# A helical minibinder against an Rrf2 family regulator

The target is an Rrf2 family transcriptional regulator from Spirochaetota, or possibly one domain of it.

Target sequence: MKFSTKARYGLRVLIILGVYYNKKLLQIKDIAEREDLTEKYLEQIFISLKAANFVKSVRGAKGGYYLSKNPSEITIREIIERLEGSLFPTDCAENSSVCSRSFCCVTTDLWKELGNMIYQFLENKTLRDLVDAYENKNQFNIQI

The binder is a 63-residue miniprotein that meets the target with two helices.

Starting design: QSVEEAIQRAFQRMIAAVEYLEEQRDNSDDEEDKEEYDALIDLTTERFEAIVERLLEEEAEQQ

Backbone model:
Amino acid sequence: MKFSTKARYGLRVLIILGVYYNKKLLQIKDIAEREDLTEKYLEQIFISLKAANFVKSVRGAKGGYYLSKNPSEITIREIIERLEGSLFPTDCAENSSVCSRSFCCVTTDLWKELGNMIYQFLENKTLRDLVDAYENKNQFNIQI
Amino acid sequence: QSVEEAIQRAFQRMIAAVEYLEEQRDNSDDEEDKEEYDALIDLTTERFEAIVERLLEEEAEQQ
Repeated sequence: MKFSTKARYGLRVLIILGVYYNKKLLQIKDIAEREDLTEKYLEQIFISLKAANFVKSVRGAKGGYYLSKNPSEITIREIIERLEGSLFPTDCAENSSVCSRSFCCVTTDLWKELGNMIYQFLENKTLRDLVDAYENKNQFNIQI
Repeated sequence: QSVEEAIQRAFQRMIAAVEYLEEQRDNSDDEEDKEEYDALIDLTTERFEAIVERLLEEEAEQQ
């Protein structure tokens, strides 16, 4: 299973915003330099993050982006579903009515179980968990 | 309390003020009033950064 570039970078952006939760407004230019991304690509990611209500912005020269709620209140499942969509391995695992093949019906329970395991794993993790892990690995070397 | 806690409180007050000002701006029909609310938002974020700068300077002087 491979996650899209949008999902991977969107999650990384949210981790960075979580590090500065209640501390600082972050500007796209600073995040772009840090993550080695173009500002135009980050603008696309932020459109998705704002639409999902994970981030808000403040206008003006001293404005920027911030998390809309506490990182401990945001599950990784929520983030990945908004950025990636369904994580069920097949369409028939998500919606059994789309599969008409008899062979798909034989294996549908297997794919449903795998999909449910993925979602349960992600549901048990929060953005706070990843922020804490990120800070432990970087130990005060965070620059913006 | 700690400098970090002081920064967090100042940030929360800044966001609350910005959200209020944005609501007033969005409810206004007058372009001149919208510009005034935008100027107040700019002042609010500038004051927050000044508060943070002062708190960090005070912490550094106590180190």

The site on the target comprises a loop from Asn22 to Leu25, a loop from Arg59 to Lys62, and the strand residues Lys56, Val58 and Tyr66. All structures and outcomes here are model predictions, untested by experiment. Each variant is built on and compared with the reference, the best design up to that point, which is initially the starting design.

## The target-facing sides of the helices

I7W, I15M and E22Y — predicted call: far worse. In the reference, binder Ile7 rests against target Lys23 and Ile15 against target Tyr66, while Glu22 only grazes the site. The variant cannot be placed reliably. Replacing two branched side chains may spoil the fit of helix 1, but no single change can be blamed.

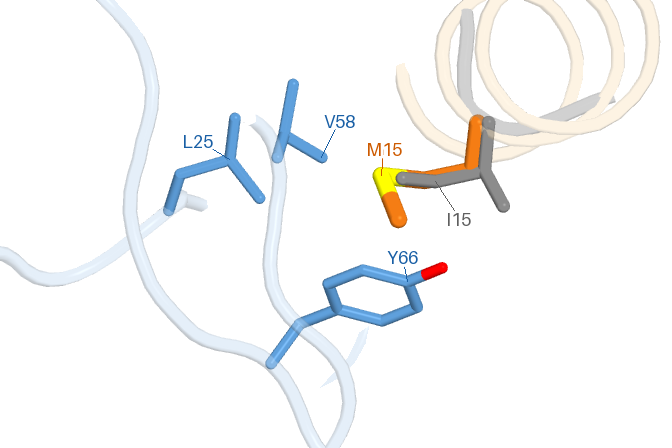
I15M overlaid on the reference pose near target Leu25, Val58 and Tyr66, with the old side chain gray, the new one orange and target residues blue. Each close-up shows one of several predicted models, with close polar atoms joined by dashes; the text counts only contacts that most of the models share.

Carrying A10V, E36D and T45V, the binder is predicted to bind worse than the reference. Positions 10 and 36 stay off the target. Val45 keeps the threonine's contact with target Lys62 and adds target Leu25, a reasonable partner for a nonpolar group. Meanwhile, binder Glu46 comes against Lys62 and Glu49 stops lying along it. These contacts do not clearly explain the decline.

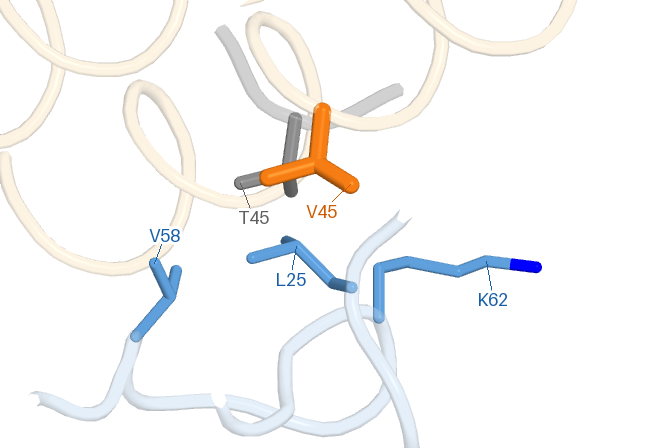
T45V with target Leu25, Val58 and Lys62.

For predicted binding, the set I7V, Q12E and F48A is strongly detrimental. Binder Ile7 and Gln12 originally touch target Lys23 and Asn22, and Phe48 brushes Lys23. No dependable binding mode remains. Valine and alanine both remove hydrophobic bulk, which could weaken the interface or the support between the helices.

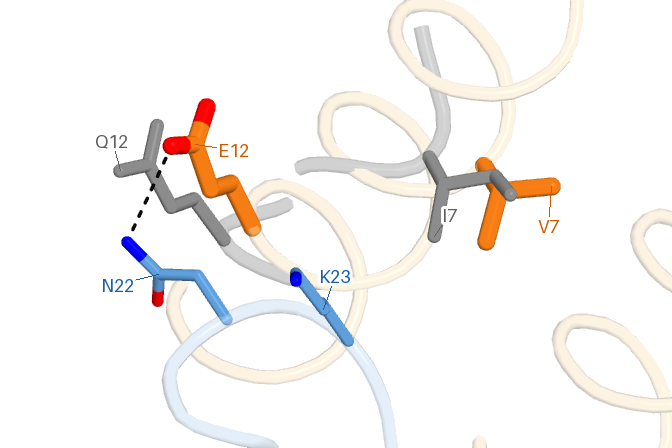
Q12E and I7V with target Asn22 and Lys23.

## Around target Lys23, Arg59 and Lys62

E22D, D38N and T45N — predicted call: worse. Binder Asp38 lies against target Arg59, forming a salt bridge and a hydrogen bond involving the backbone; neutral Asn38 hardly reaches it. Binder Asp22 forms a new salt bridge to Arg59, and Ile41 gains contact with it. Asn45 still touches target Lys62, but binder Glu49 no longer lies along that lysine. The new charge pair may not make up for these losses.

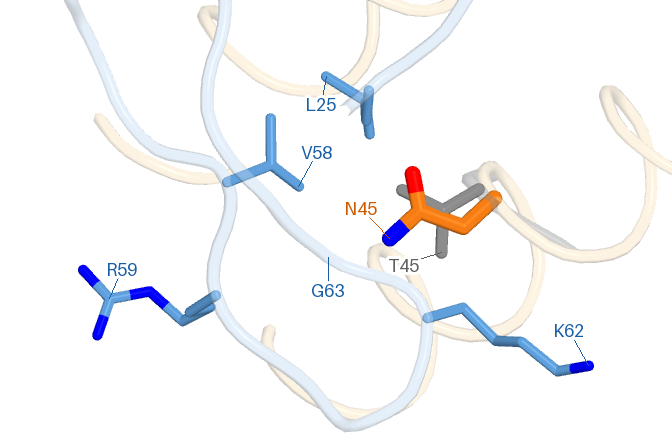
T45N with target Leu25, Val58, Arg59, Lys62 and Gly63.

With E4W, I15T, D42E and F48W, the binder is expected to bind far worse than the reference. Tryptophan cannot keep binder Glu4's salt bridge to target Lys23, and threonine offers target Tyr66 less nonpolar surface than Ile15. The acid facing target Arg59 lengthens, and the ring near Lys23 grows. The variant's position is too uncertain to separate these effects.

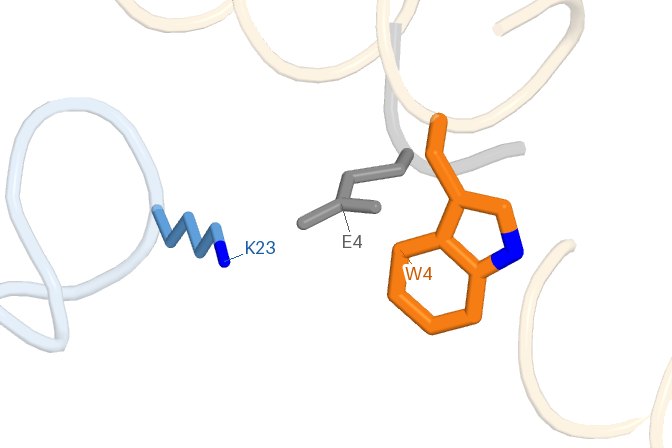
E4W overlaid on the reference pose beside target Lys23.

For binding to the target, E4A, Q8N, F11I and D42E together are computed to be highly detrimental. Binder Phe11 spans target Asn22 through Leu25 and also Tyr66, a spread that isoleucine probably cannot cover. The variant also removes the charge facing target Lys23, shortens the amide beside Asn22 and lengthens the acid at Arg59. No credible complex emerges.

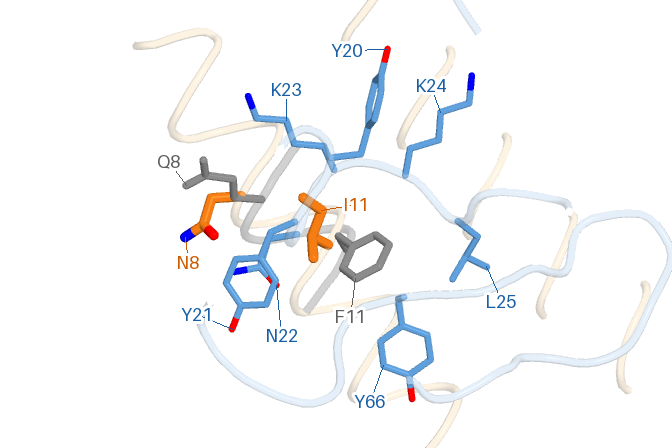
F11I and Q8N overlaid on the reference pose, with target Tyr20 through Leu25 and Tyr66.

Q8I, D38A, D42H and E49D — predicted call: far worse. Both binder aspartates that pair with target Arg59 disappear, the acid paired with target Lys62 shortens, and the group beside target Asn22 turns nonpolar. Placement becomes unreliable, plausibly because this basic site loses much of its complementary charge.

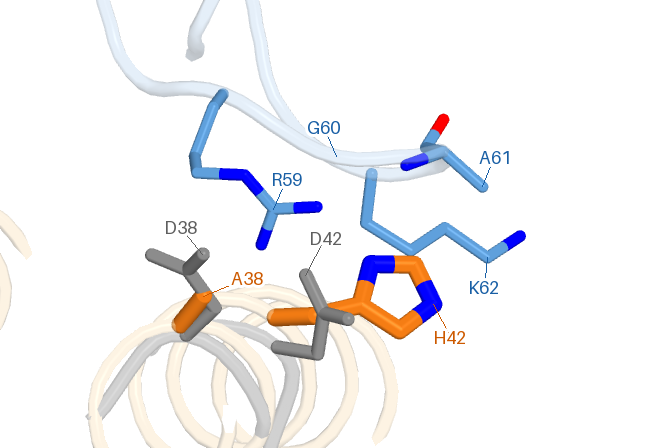
D38A and D42H overlaid on the reference pose, with target Arg59 through Lys62.

Carrying Q12Y, T45K, E46F and E49N, the binder falls far below the reference in predicted binding. Binder Thr45, Glu49 and, marginally, Glu46 surround target Lys62. Removing both acids and adding a lysine could make that patch repulsive, while Tyr12 adds bulk near target Asn22. This remains inference, since the variant has no well-defined pose.

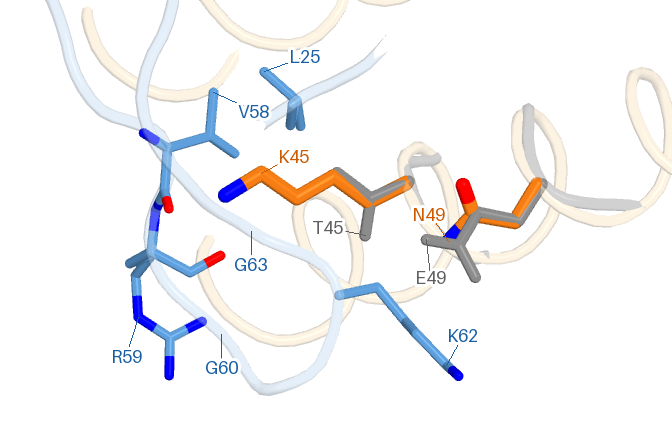
T45K and E49N overlaid on the reference pose, with target Leu25 and Val58, Arg59, Gly60, Lys62 and Gly63.

In the model, E4T, D42K and E49L are very damaging to binding. They remove the binder acids paired with target Lys23, Arg59 and Lys62, respectively, and Lys42 puts a like charge near the arginine. The binder finds no convincing position, consistent with a loss of electrostatic attraction across the site.

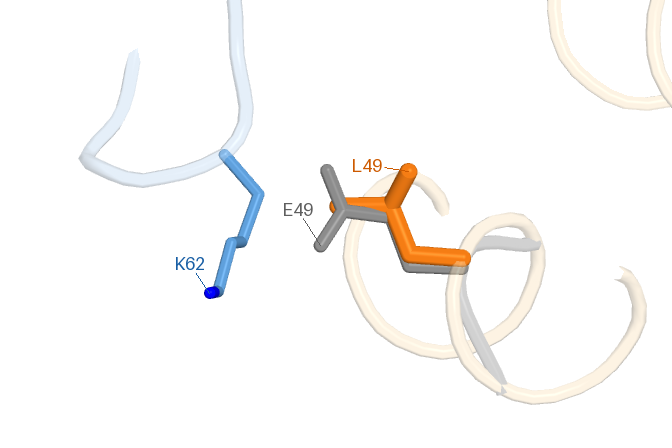
E49L overlaid on the reference pose beside target Lys62.

## The two target loops

Q12R, R25F and V52R — predicted call: better. Binder positions 25 and 52 previously have no lasting contact with the target. Phe25 now lies against target Arg59, and aromatic rings are good partners for arginine. Arg52 hydrogen-bonds to the backbone of target Lys23 and rests against Lys24, despite their like charges. Arg12 keeps the contact with target Asn22, while binder Glu46 replaces Glu49 against target Lys62. Engaging both loops more fully probably explains the gain, though the changes are not tested separately. This variant becomes the reference.

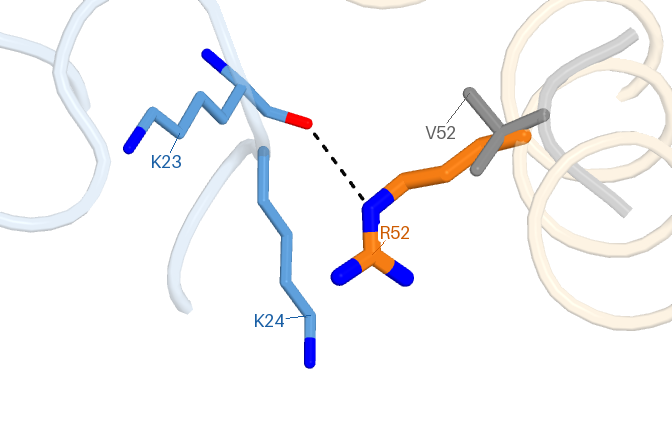
V52R with target Lys23 and Lys24.

With F25P, I41S and D42N, the binder is predicted to bind far worse than the new reference. Proline removes the ring against target Arg59 and may distort helix 1. Binder Ile41 and Asp42 only skim the Arg59 region in this reference, but their replacements reduce nonpolar surface and negative charge there. The modelled complex is unreliable.

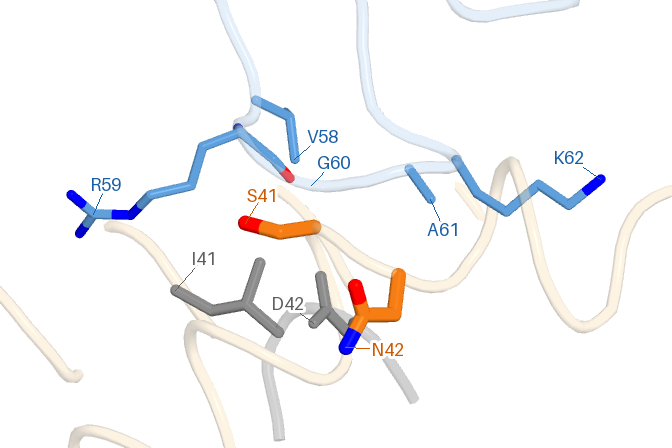
D42N and I41S overlaid on the reference pose, with target Val58 through Lys62.

For expected binding, the combination E4F, D42Y, F48V and R52K is severely detrimental. It removes the salt bridge to target Lys23, puts a large ring by the Arg59 loop and shrinks binder Phe48 beside target Lys23 and Lys24. Lys52 keeps arginine's charge but may not reproduce its hydrogen bond to the target backbone. No trustworthy pose is available to check this.

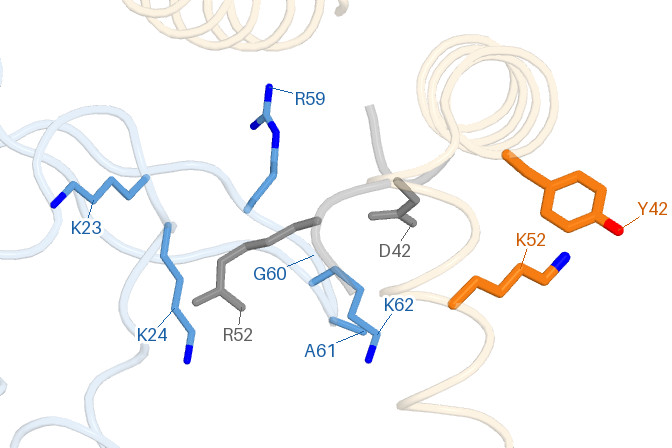
D42Y and R52K overlaid on the reference pose, with target Lys23, Lys24 and Arg59 through Lys62.

E4K, F11Y, E22F and I41F — predicted call: far worse. The binder shifts on the target. Lys4 loses the glutamate's hold on target Lys23, and Tyr11 keeps only target Asn22 and Lys24, giving up Lys23, Leu25 and Tyr66. Phe22 reaches target Arg59 and Gly60, and Phe41 reaches Lys62 and Gly63. Other contacts form too, but binder Ile7 leaves Lys23, Met14 leaves Leu25, and Glu19 loses its salt bridge to target Lys56. The new contacts appear to be a poor exchange for the original seating of helix 1.

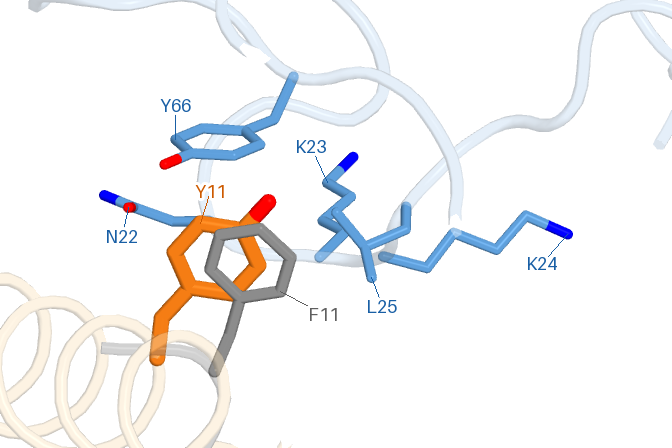
F11Y with target Asn22 through Leu25 and Tyr66.

## Around target Lys24, Leu25 and the strands

Carrying S2T, E22S, D30S and E49Y, the binder is predicted to bind better than the reference. Thr2 and Ser30 lie in binder loops without target contact, and Ser22 gives up only a glancing one. Glu49 has no steady partner in this reference, whereas Tyr49 lies against target Lys24 and Lys62 and hydrogen-bonds to the backbone of Leu25. Its ring suits the lysines' carbon chains, and its hydroxyl can reach a backbone partner.

Elsewhere, binder Glu19 gains a hydrogen bond to target Tyr66, Ile41 meets target Arg59 and Phe48 meets target Lys24, while Glu46 loosens from Lys62. Tyr49 is the likeliest contributor, although it is not isolated. All four changes pass into the reference.

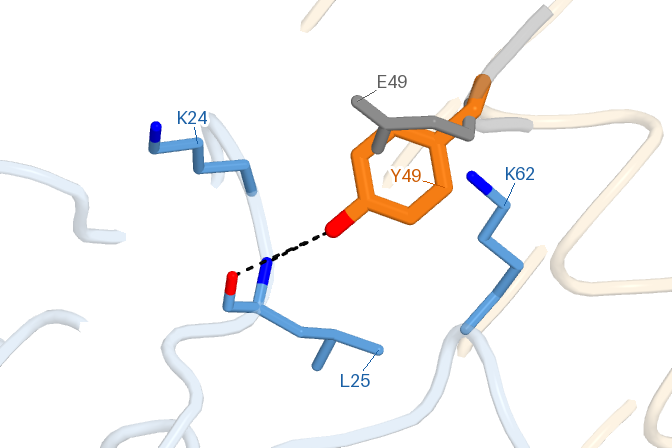
E49Y with target Lys24, Leu25 and Lys62.

For predicted binding, R12E, E46D, Y49Q and R52Y are together strongly detrimental. Binder Glu12 gains a hydrogen bond to target Asn22, and Asp46 a salt bridge to target Lys62. However, Gln49 keeps none of the tyrosine's contacts, Tyr52 only brushes target Lys23 and Lys24, and binder Phe48 loses its hold on Lys24. The new polar pairs apparently cannot replace the aromatic contacts and the hydrogen bonds to the target backbone.

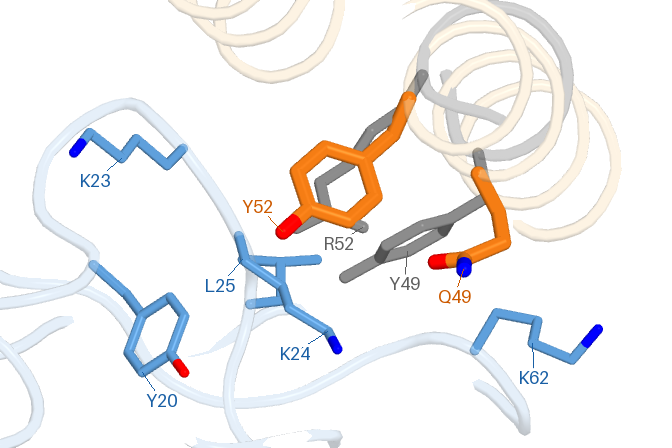
R52Y and Y49Q with target Tyr20, Lys23, Lys24, Leu25 and Lys62.

E19F, F25W and I41D — predicted call: far worse. Binder Phe19 loses the glutamate's salt bridge to target Lys56 and hydrogen bond to Tyr66, with nothing in return. Trp25 still lies against target Arg59, and Asp41 trades isoleucine's nonpolar contact for a salt bridge to it. Losing Glu19 is a plausible cause, but an aspartate at 41 may also be costly, as it favors helices poorly.

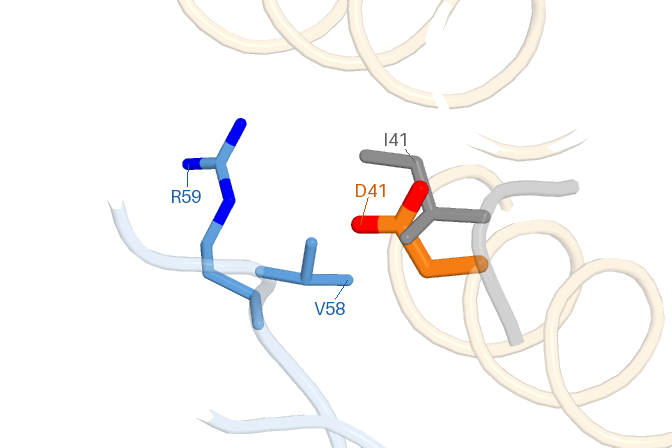
I41D with target Val58 and Arg59.

With F11L, R12F and F48I, the binder is expected to bind far worse than the reference. Aliphatic side chains replace the rings that cover the target's Asn22 loop and Tyr66 from position 11 and Lys24 from position 48. Phe12 replaces an arginine that only grazes Asn22. The pose becomes uncertain, suggesting that hydrophobicity alone may not substitute for those flat rings.

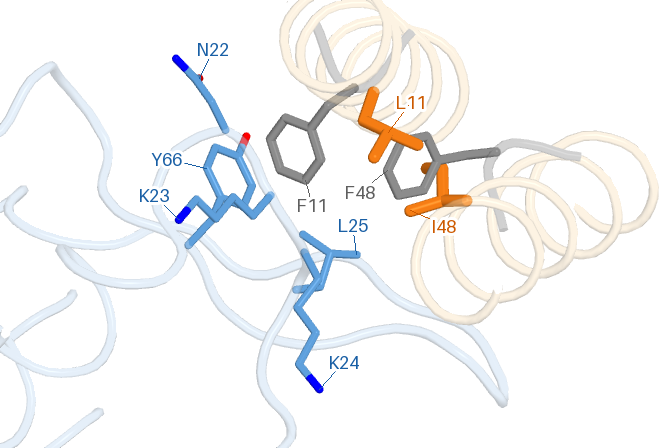
F11L and F48I overlaid on the reference pose, with target Asn22 through Leu25 and Tyr66.

For binding to the target, M14G, I15L and E46P are predicted to be highly detrimental. Glycine removes the binder side chain covering target Leu25, and Leu15 reshapes the one against target Tyr66. Glu46 hardly contacts target Lys62, but proline there, like glycine at 14, may destabilize a helix. The variant cannot be positioned with any certainty.

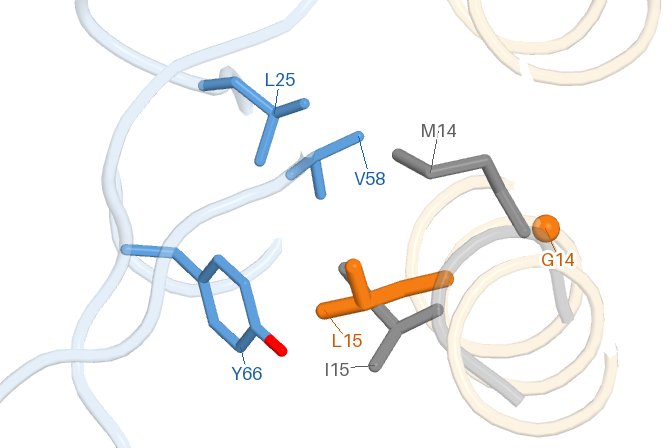
I15L and M14G overlaid on the reference pose, with target Leu25, Val58 and Tyr66.

## What the target asks of a binder

The best design overall carries S2T, Q12R, E22S, R25F, D30S, E49Y and V52R. Its predicted binding is far better than the starting design's, and its interface is modelled with confidence.

Final design: QTVEEAIQRAFRRMIAAVEYLSEQFDNSDSEEDKEEYDALIDLTTERFYAIRERLLEEEAEQQ

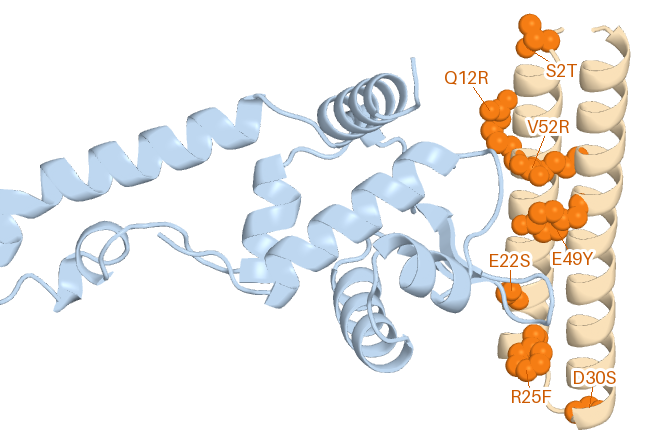
The final complex, with the target pale blue, the binder pale orange and side chains that differ from the start shown as orange spheres.

The predictions favor a hydrophobic face on helix 1: phenylalanine at 11 across the target's Asn22 loop and Tyr66, with Ile7, Met14, Ile15 and Val18 against target Lys23, Leu25, Tyr66 and Val58, respectively. Around it, they favor acids at binder positions 4, 19 and 38, paired with target Lys23, Lys56 and Arg59.

They also favor covering the target's long basic side chains, with binder Phe25 and Ile41 on Arg59, Phe48 and Tyr49 on Lys24, and Thr45 and Tyr49 on Lys62. Binder Tyr49 and Arg52 add hydrogen bonds to the target backbone.

The predictions disfavor replacing Phe11 or Phe48, stripping several acids at once, putting proline or glycine into the helices, and trading established contacts for a new salt bridge. Because every variant combines changes, these preferences are firmer for groups of residues than for any single position.